# Designing a minibinder for an IS200/IS605 family transposase

The target is an IS200/IS605 family transposase from Bacteroidota.

Target sequence: MSHSKTKIWIHAVFSSKDRQPLIQKKVRMILYPLIREQLTASGCYVDCINGVEDHIHILFLLNPQVAISDLMKHVKGSSSHEINRQNLIPEKFAWQTGYGAFSISESQIGRVRQYIANQEQHHRKMTFAEEYSQFMKNYGLIIDPDNGEINR

Starting binder: ELSEEELAEILEDLIEKAQKRPNEKFELKGKDGVITVYKKDDDIIIRNRKKVDGEEIDTKGILNLGD

The predicted pose of the binder on its target:
Amino acid sequence: MSHSKTKIWIHAVFSSKDRQPLIQKKVRMILYPLIREQLTASGCYVDCINGVEDHIHILFLLNPQVAISDLMKHVKGSSSHEINRQNLIPEKFAWQTGYGAFSISESQIGRVRQYIANQEQHHRKMTFAEEYSQFMKNYGLIIDPDNGEINR
Amino acid sequence: ELSEEELAEILEDLIEKAQKRPNEKFELKGKDGVITVYKKDDDIIIRNRKKVDGEEIDTKGILNLGD
């Protein structure tokens, strides 16, 4: 039972199936507004969306009444359906199964926004661990292992 | 200090372990924080707690496997 009012900022990442480079300008022009609309309709506030040809980053304030998993399933399903319905590209558009999401503290919103705004086409074929590690590096969150232990 | 690449390799290993042993939590501890990795339902949870300028920053990553 929740007793608190919380602001839950989310940095979400998900990619095209098999990392196919399908999110070119034509697809992006439909995809980004649609995702923003779907998140807004779910009671979220979208700070920014950006990405490269095979994945996207979204920074948004989560409606605390909505489970992230349900939200991502809805957004991914709805957006892929609409892209295919519009016949924007010869390939069938599909998202890769799964997604990554990171909670963001208020103090880090500006850094995350800038990171997302500065996405470049050279970010390809990165795993979730690689994306998360880059996030931690860029925001000064990498743990200093000096005298540390690894429990396995 | 861990490089970005070294951390990614460690995280890949911890994620794989959490998938194979879903009732255990795996940690990477350092002098200024701890990363905990574990499986909860269909998600891999990565929790990073680090002290930055005297403040503890607590971030949570969720990797949904889609299975």

Every structure and binding verdict here comes from a computed prediction of the interface, not from a measurement.

## Helix 1 and strand 4

Problem: Would trading the starting binder for the I10L/E12F/I57T variant improve predicted binding?

Solution: No, it is a setback. Binder positions 10 and 12 lie in helix 1, and 57 in strand 4. Neither design can be placed reliably on the target, so contacts cannot explain the drop. The starting binder remains the parent, the best design so far, from which the next variant is made.

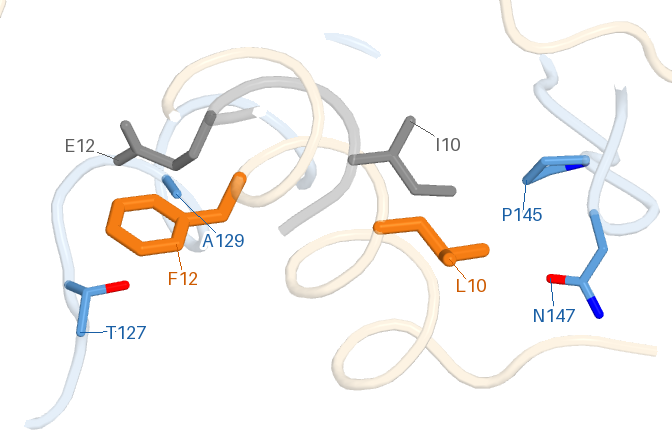
Binder swaps E12F and I10L, with old side chains gray and new ones orange, near target T127, A129, P145 and N147 in blue. In every panel, a dashed line is a polar contact in that particular model; the description keeps to bonds found in a majority of the models.

Problem: Do A8S and D67L damage the modelled interface?

Solution: No, binding is expected to hold. This variant has a defined placement, in which helix residue S8 rests against target E130 and its backbone hydrogen-bonds to target S133. L67, at the binder's tail, finds no lasting partner. With no clear gain, neither swap is kept.

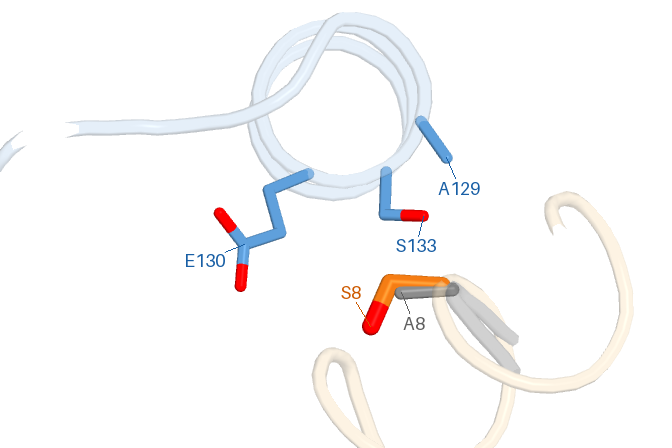
A8S beside target A129, E130 and S133.

Problem: Is predicted binding diminished in the T59Y/N64L variant?

Solution: Yes, it is diminished, and the parent stays. The swaps add an aromatic ring and remove a polar amide on strand 4. Without a trustworthy complex for either design, the cause remains open.

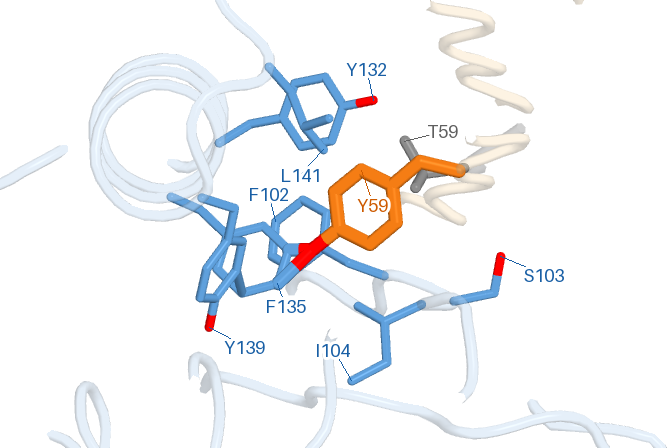
T59Y among target I104, Y132, F135, Y139 and L141.

Problem: Which direction does computed binding move with G61L and I62R?

Solution: Downward, so both are dropped. They put bulk and a positive charge at neighbouring positions in strand 4, but the binder's placement is again too uncertain to show why this hurts.

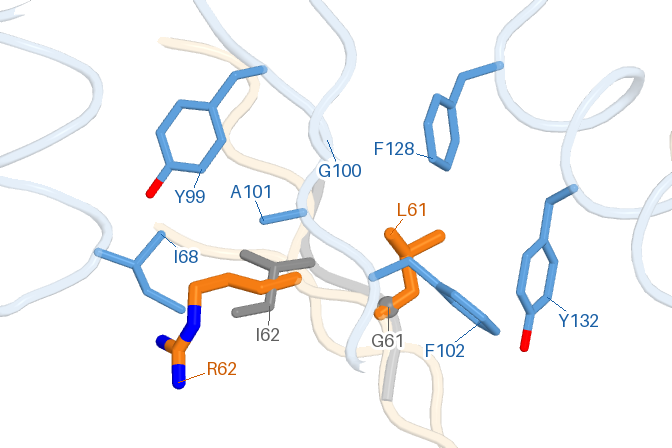
G61L and I62R near target Y99, A101, F102, F128 and Y132.

## Strand 3 and the surrounding rim

Problem: Going by the predictions, would I regret ordering L14W with N48T?

Solution: No, modelled binding improves, and this variant becomes the parent. The binder now has a well-defined placement. On strand 3, its T48 hydrogen-bonds to target Y132 and lies against target M136, while its helix residue W14 just grazes target I150 and N151. Threonine's hydroxyl and methyl plausibly suit a site offering both a polar partner and a greasy surface, though neither swap is tested alone.

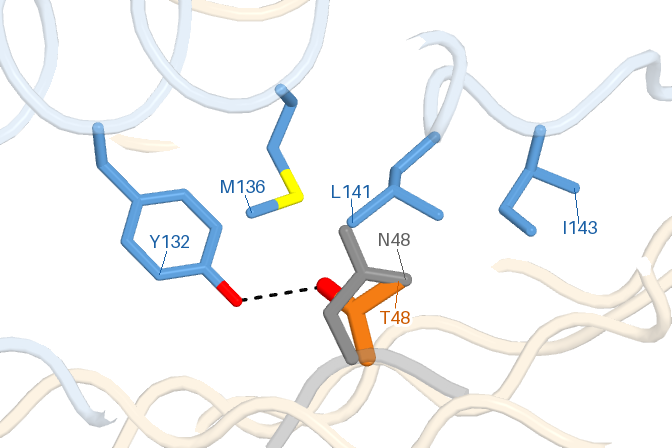
N48T with target Y132, M136, L141 and I143.

Problem: Would replacing the parent with the T48F/L63E variant improve our hit?

Solution: No, a large setback is predicted, and the parent stands. Binder T48 had engaged target Y132 and M136, and L63 on strand 4 had leaned on target F128; the variant has no dependable placement. Phenylalanine lacks the hydroxyl and may crowd the site, while glutamate brings charge to a hydrophobic contact. Either could be responsible.

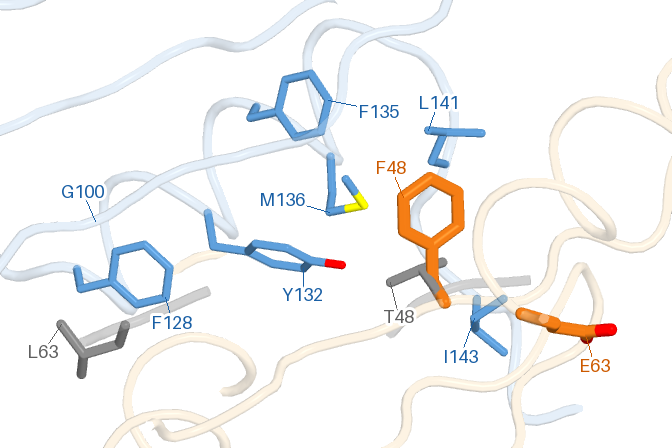
T48F and L63E, overlaid on the parent's pose, with target F128, Y132, F135 and M136.

Problem: Can you tell whether D32S and R49K harm the interface?

Solution: Predicted binding likely holds, and neither is kept. Binder loop residue D32 had hydrogen-bonded to the backbone of target D144, whereas S32 only brushes target I143, as does either side chain at 49 on strand 3. Binder K31 loses its backbone bond to target D144 and binder L7 leaves target I142, but binder L2 gains a bond to D144, perhaps compensating.

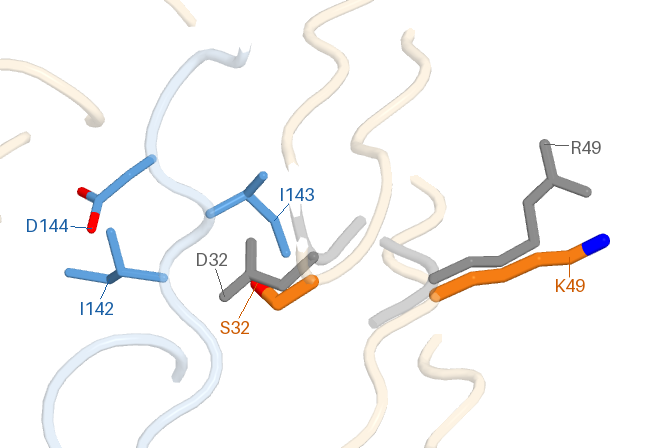
D32S and R49K beside target I142, I143 and D144.

Problem: Is computed binding weaker in the E1R/F26N variant?

Solution: No, it is essentially undiminished. At the binder's tip, R1 turns a glancing contact into a salt bridge with target D144. Position 26 on strand 1 skims target R152 before and after. Binder L7, K31 and T59 lose contacts, which may offset the attraction. The parent is retained.

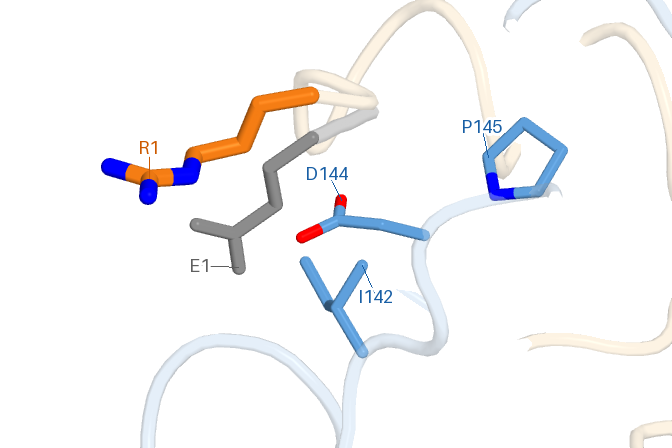
E1R near target I142, D144 and P145.

## The helix face and neighbouring sheet

Problem: Which way does predicted binding go with E4V, Q19K and T59V?

Solution: Upward, and all three pass into the new parent. In the binder's helix, V4 keeps E4's packing against target S133, Q134 and K137 and adds a backbone hydrogen bond to S133; position 19 has no steady partner either way. On strand 4, V59 still meets target F135 and M136, and its backbone now bonds to target Y132. Exchanging a hydroxyl for a methyl probably suits that oily patch, although its share is unknown. Binder T48 also gains contacts, while binder A8 and K31 lose backbone bonds.

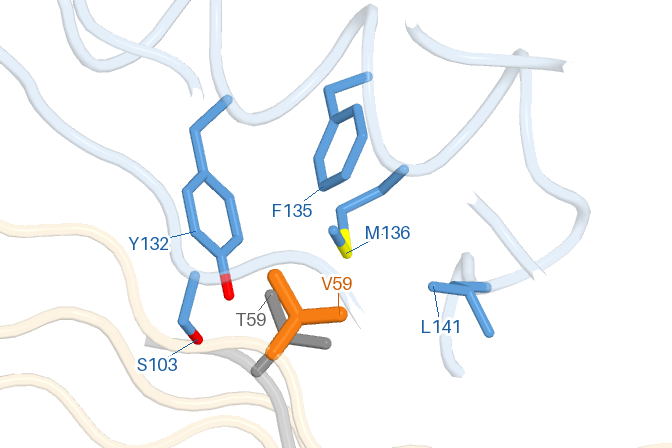
T59V among target Y132, F135, M136 and L141.

Problem: Is the L11A/I15T variant an order I would regret?

Solution: Probably; modelled binding gets worse, so it is set aside. In the binder's helix, A11 still touches target A129 and Y132, but T15 loses the contact I15 made with A129. Binder E12 also lets go of target T127. Despite some gains elsewhere, the smaller side chains seem to cover this surface less well.

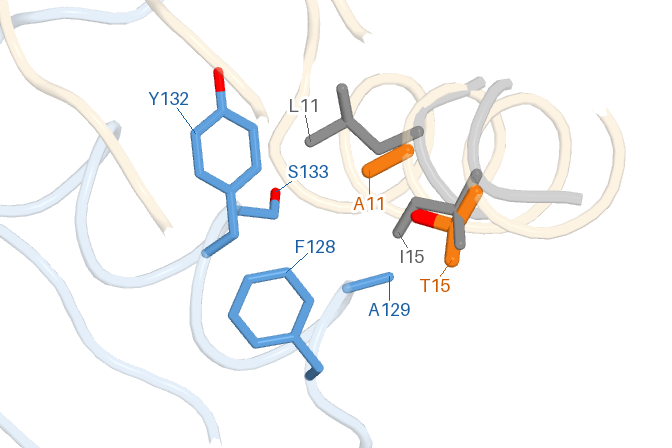
L11A and I15T facing target F128, A129, Y132 and S133.

Problem: Would moving from the parent to I10L/W14N/G61S improve predicted binding?

Solution: No, it is a major setback, and none is carried forward. The parent's I10 and W14 both rest on target I150, and its G61 sits lightly against target A101, F102, F128 and Y132. The variant cannot be positioned with confidence. Losing tryptophan's broad ring or adding a side chain at 61 could each disturb the fit.

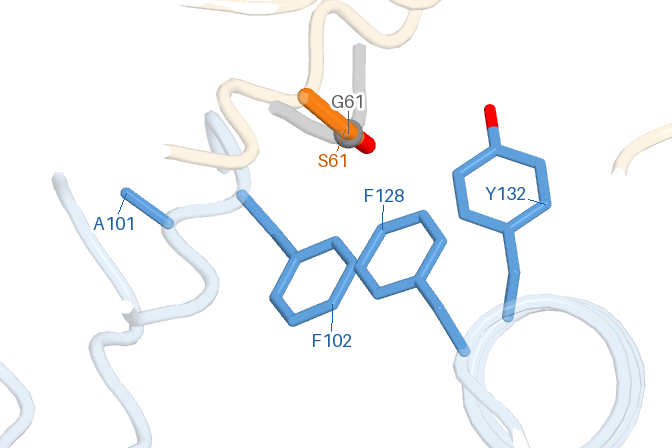
G61S near target A101, F102, F128 and Y132.

Problem: Do L7F and G61L damage the computed interface?

Solution: Yes, binding is expected to suffer, and the parent stays. In the binder's helix, F7 keeps target S133 and M136 and also reaches I142. Binder L61 presses on target G100, A101, F102 and Y132, where glycine made little contact. However, binder V4, L11 and E12 lose contacts with target S133, A129 and T127, respectively. The added bulk may shift the helix, so more local packing need not mean a better interface.

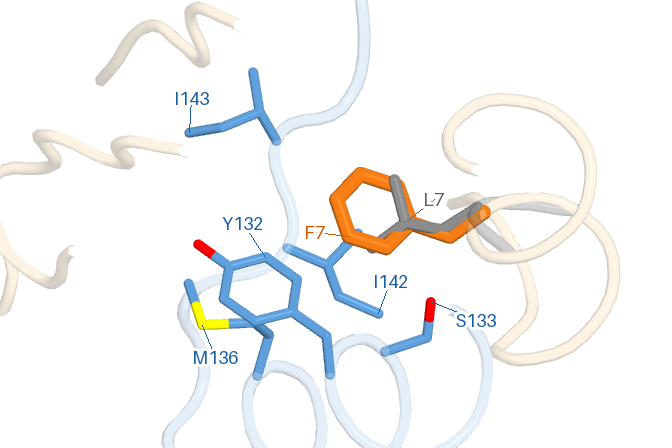
L7F with target S133, M136, I142 and I143.

Problem: Is modelled binding diminished by L7Q, I15W and L63Y?

Solution: Yes, greatly, and the variant is discarded. Binder L7 had nestled against target S133 and M136, binder I15 against target A129, and binder L63 against target F128. No reliable complex remains. A polar amide at 7 and larger rings at 15 and 63 may fit these mostly hydrophobic contacts poorly, but their effects cannot be separated.

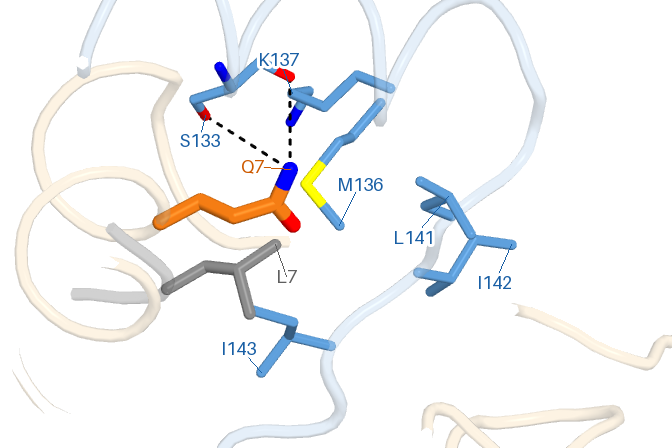
L7Q near target S133, M136, K137 and I142.

Problem: In which direction do K29L, I46V and I62D move predicted binding?

Solution: Sharply downward, leaving the placement uncertain, so the parent continues. Its K29 on strand 1 only grazes target I143 and P145, its I46 on strand 3 meets target F128 and Y132, and its I62 pairs backbones with target A101. Valine may fall short of the rings, and aspartate, a poor strand former, may unsettle the pairing.

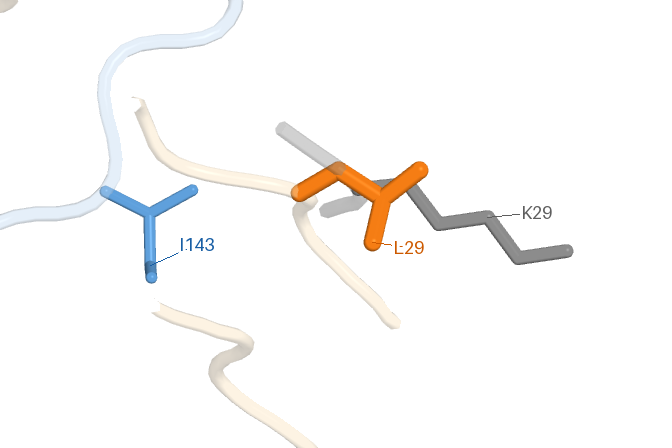
K29L, overlaid on the parent's pose, beside target I143.

Problem: Would I regret ordering W14F with L63K, binding-wise?

Solution: Probably; computed binding worsens, and both are dropped. Binder positions 14 and 63 still touch target I150 and F128, respectively, but a smaller ring and a charged chain may make poorer hydrophobic partners. Binder V4, L11 and T48 also lose contacts, while binder A8 gains a backbone bond.

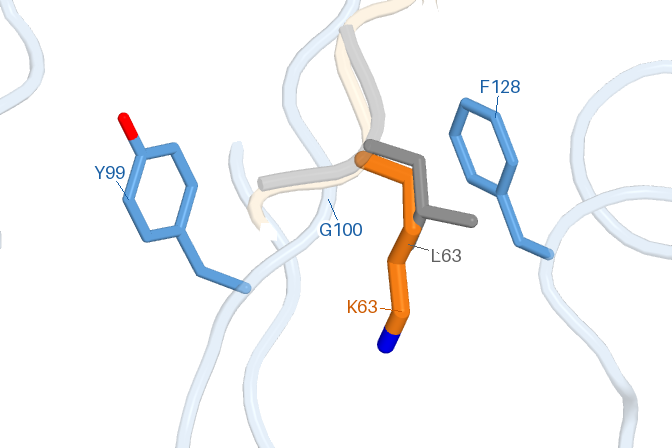
L63K with target Y99, G100 and F128.

## The edge of strand 4

Problem: Would exchanging the parent for the E27K/K60E variant improve our hit?

Solution: No, the prediction is a lateral change, and the parent is kept. Binder position 27 on strand 1 pairs with target N151, and 60 on strand 4 with target S103. Both links run backbone to backbone and survive, which probably explains why the charge reversals are tolerated.

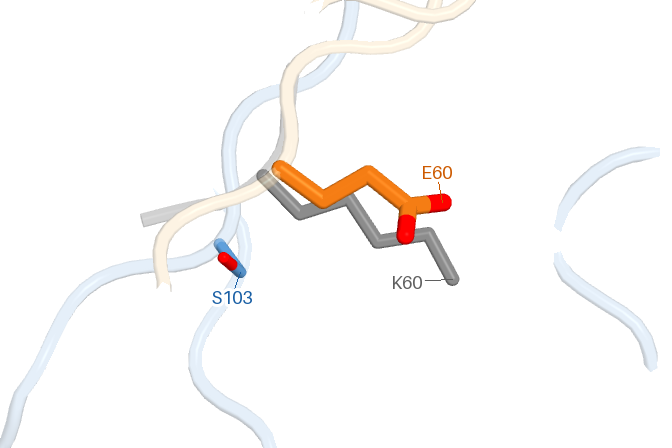
K60E beside target S103.

Problem: Can you tell whether D58E and V59L damage the interface?

Solution: They do not; predicted binding benefits greatly, and both are kept. Where binder D58 only brushed target S103, E58 bonds through its backbone to target S105, extending the strand pairing. Binder L59 retains the bond to target Y132 and now fits against target I104, Y132, F135 and L141. It leaves target M136, which binder I35 picks up. Leucine's longer reach plausibly fills this hydrophobic pocket better, though the two swaps are not tested separately.

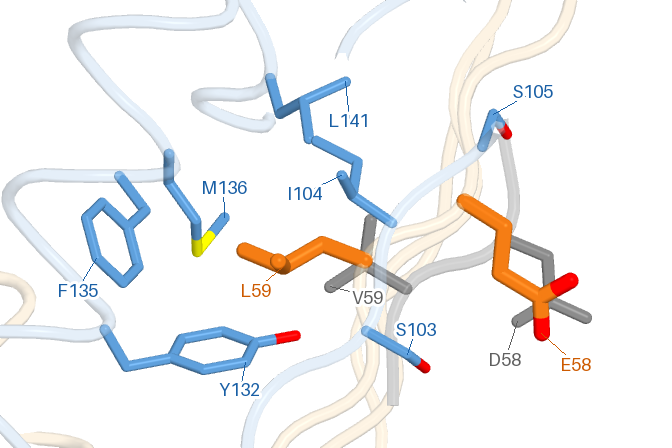
V59L and D58E with target I104, S105, Y132, F135 and L141.

## The whole interface

The best design overall is the D58E/V59L variant, with far better predicted binding than the starting binder. Relative to that start, it carries E4V, L14W, Q19K, N48T, D58E and T59L.

Final binder: ELSVEELAEILEDWIEKAKKRPNEKFELKGKDGVITVYKKDDDIIIRTRKKVDGEEIELKGILNLGD

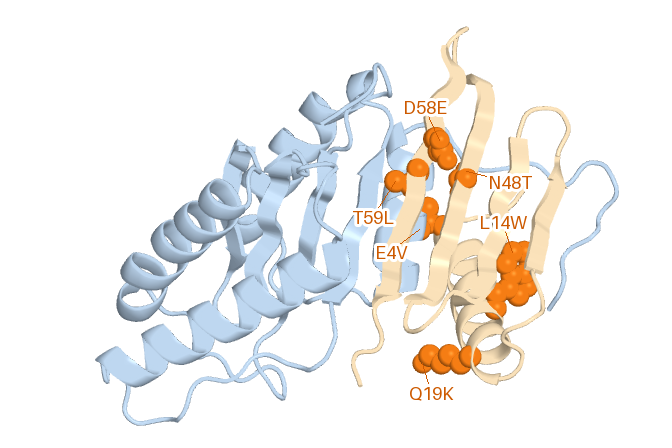
The final complex, with the target pale blue, the binder pale orange and side chains that differ from the start as orange spheres.

The predictions favor a binder whose strand 4 pairs with the target's backbone, joining binder positions 58, 60, 62 and 64 to target S105, S103, A101 and Y99. Charge reversal is tolerated at binder 60, whereas both variants with a charged residue at 62 fare worse.

Beside that strand, they favor hydrophobic side chains of moderate size: binder L59 in the pocket of target I104, Y132, F135 and L141, and binder I46 and L63 against target F128. Binder T48 supplies a small polar partner for target Y132. On the binder's helix, L7 and L11 cover target M136 and Y132, while I10 and the broad W14 meet target I150 to R152.

The predictions argue against trimming those helix side chains, replacing binder G61, putting aromatic rings at 48 or 59, or placing charge at 63. Each of these swaps comes with others, so these are inferred preferences rather than isolated effects.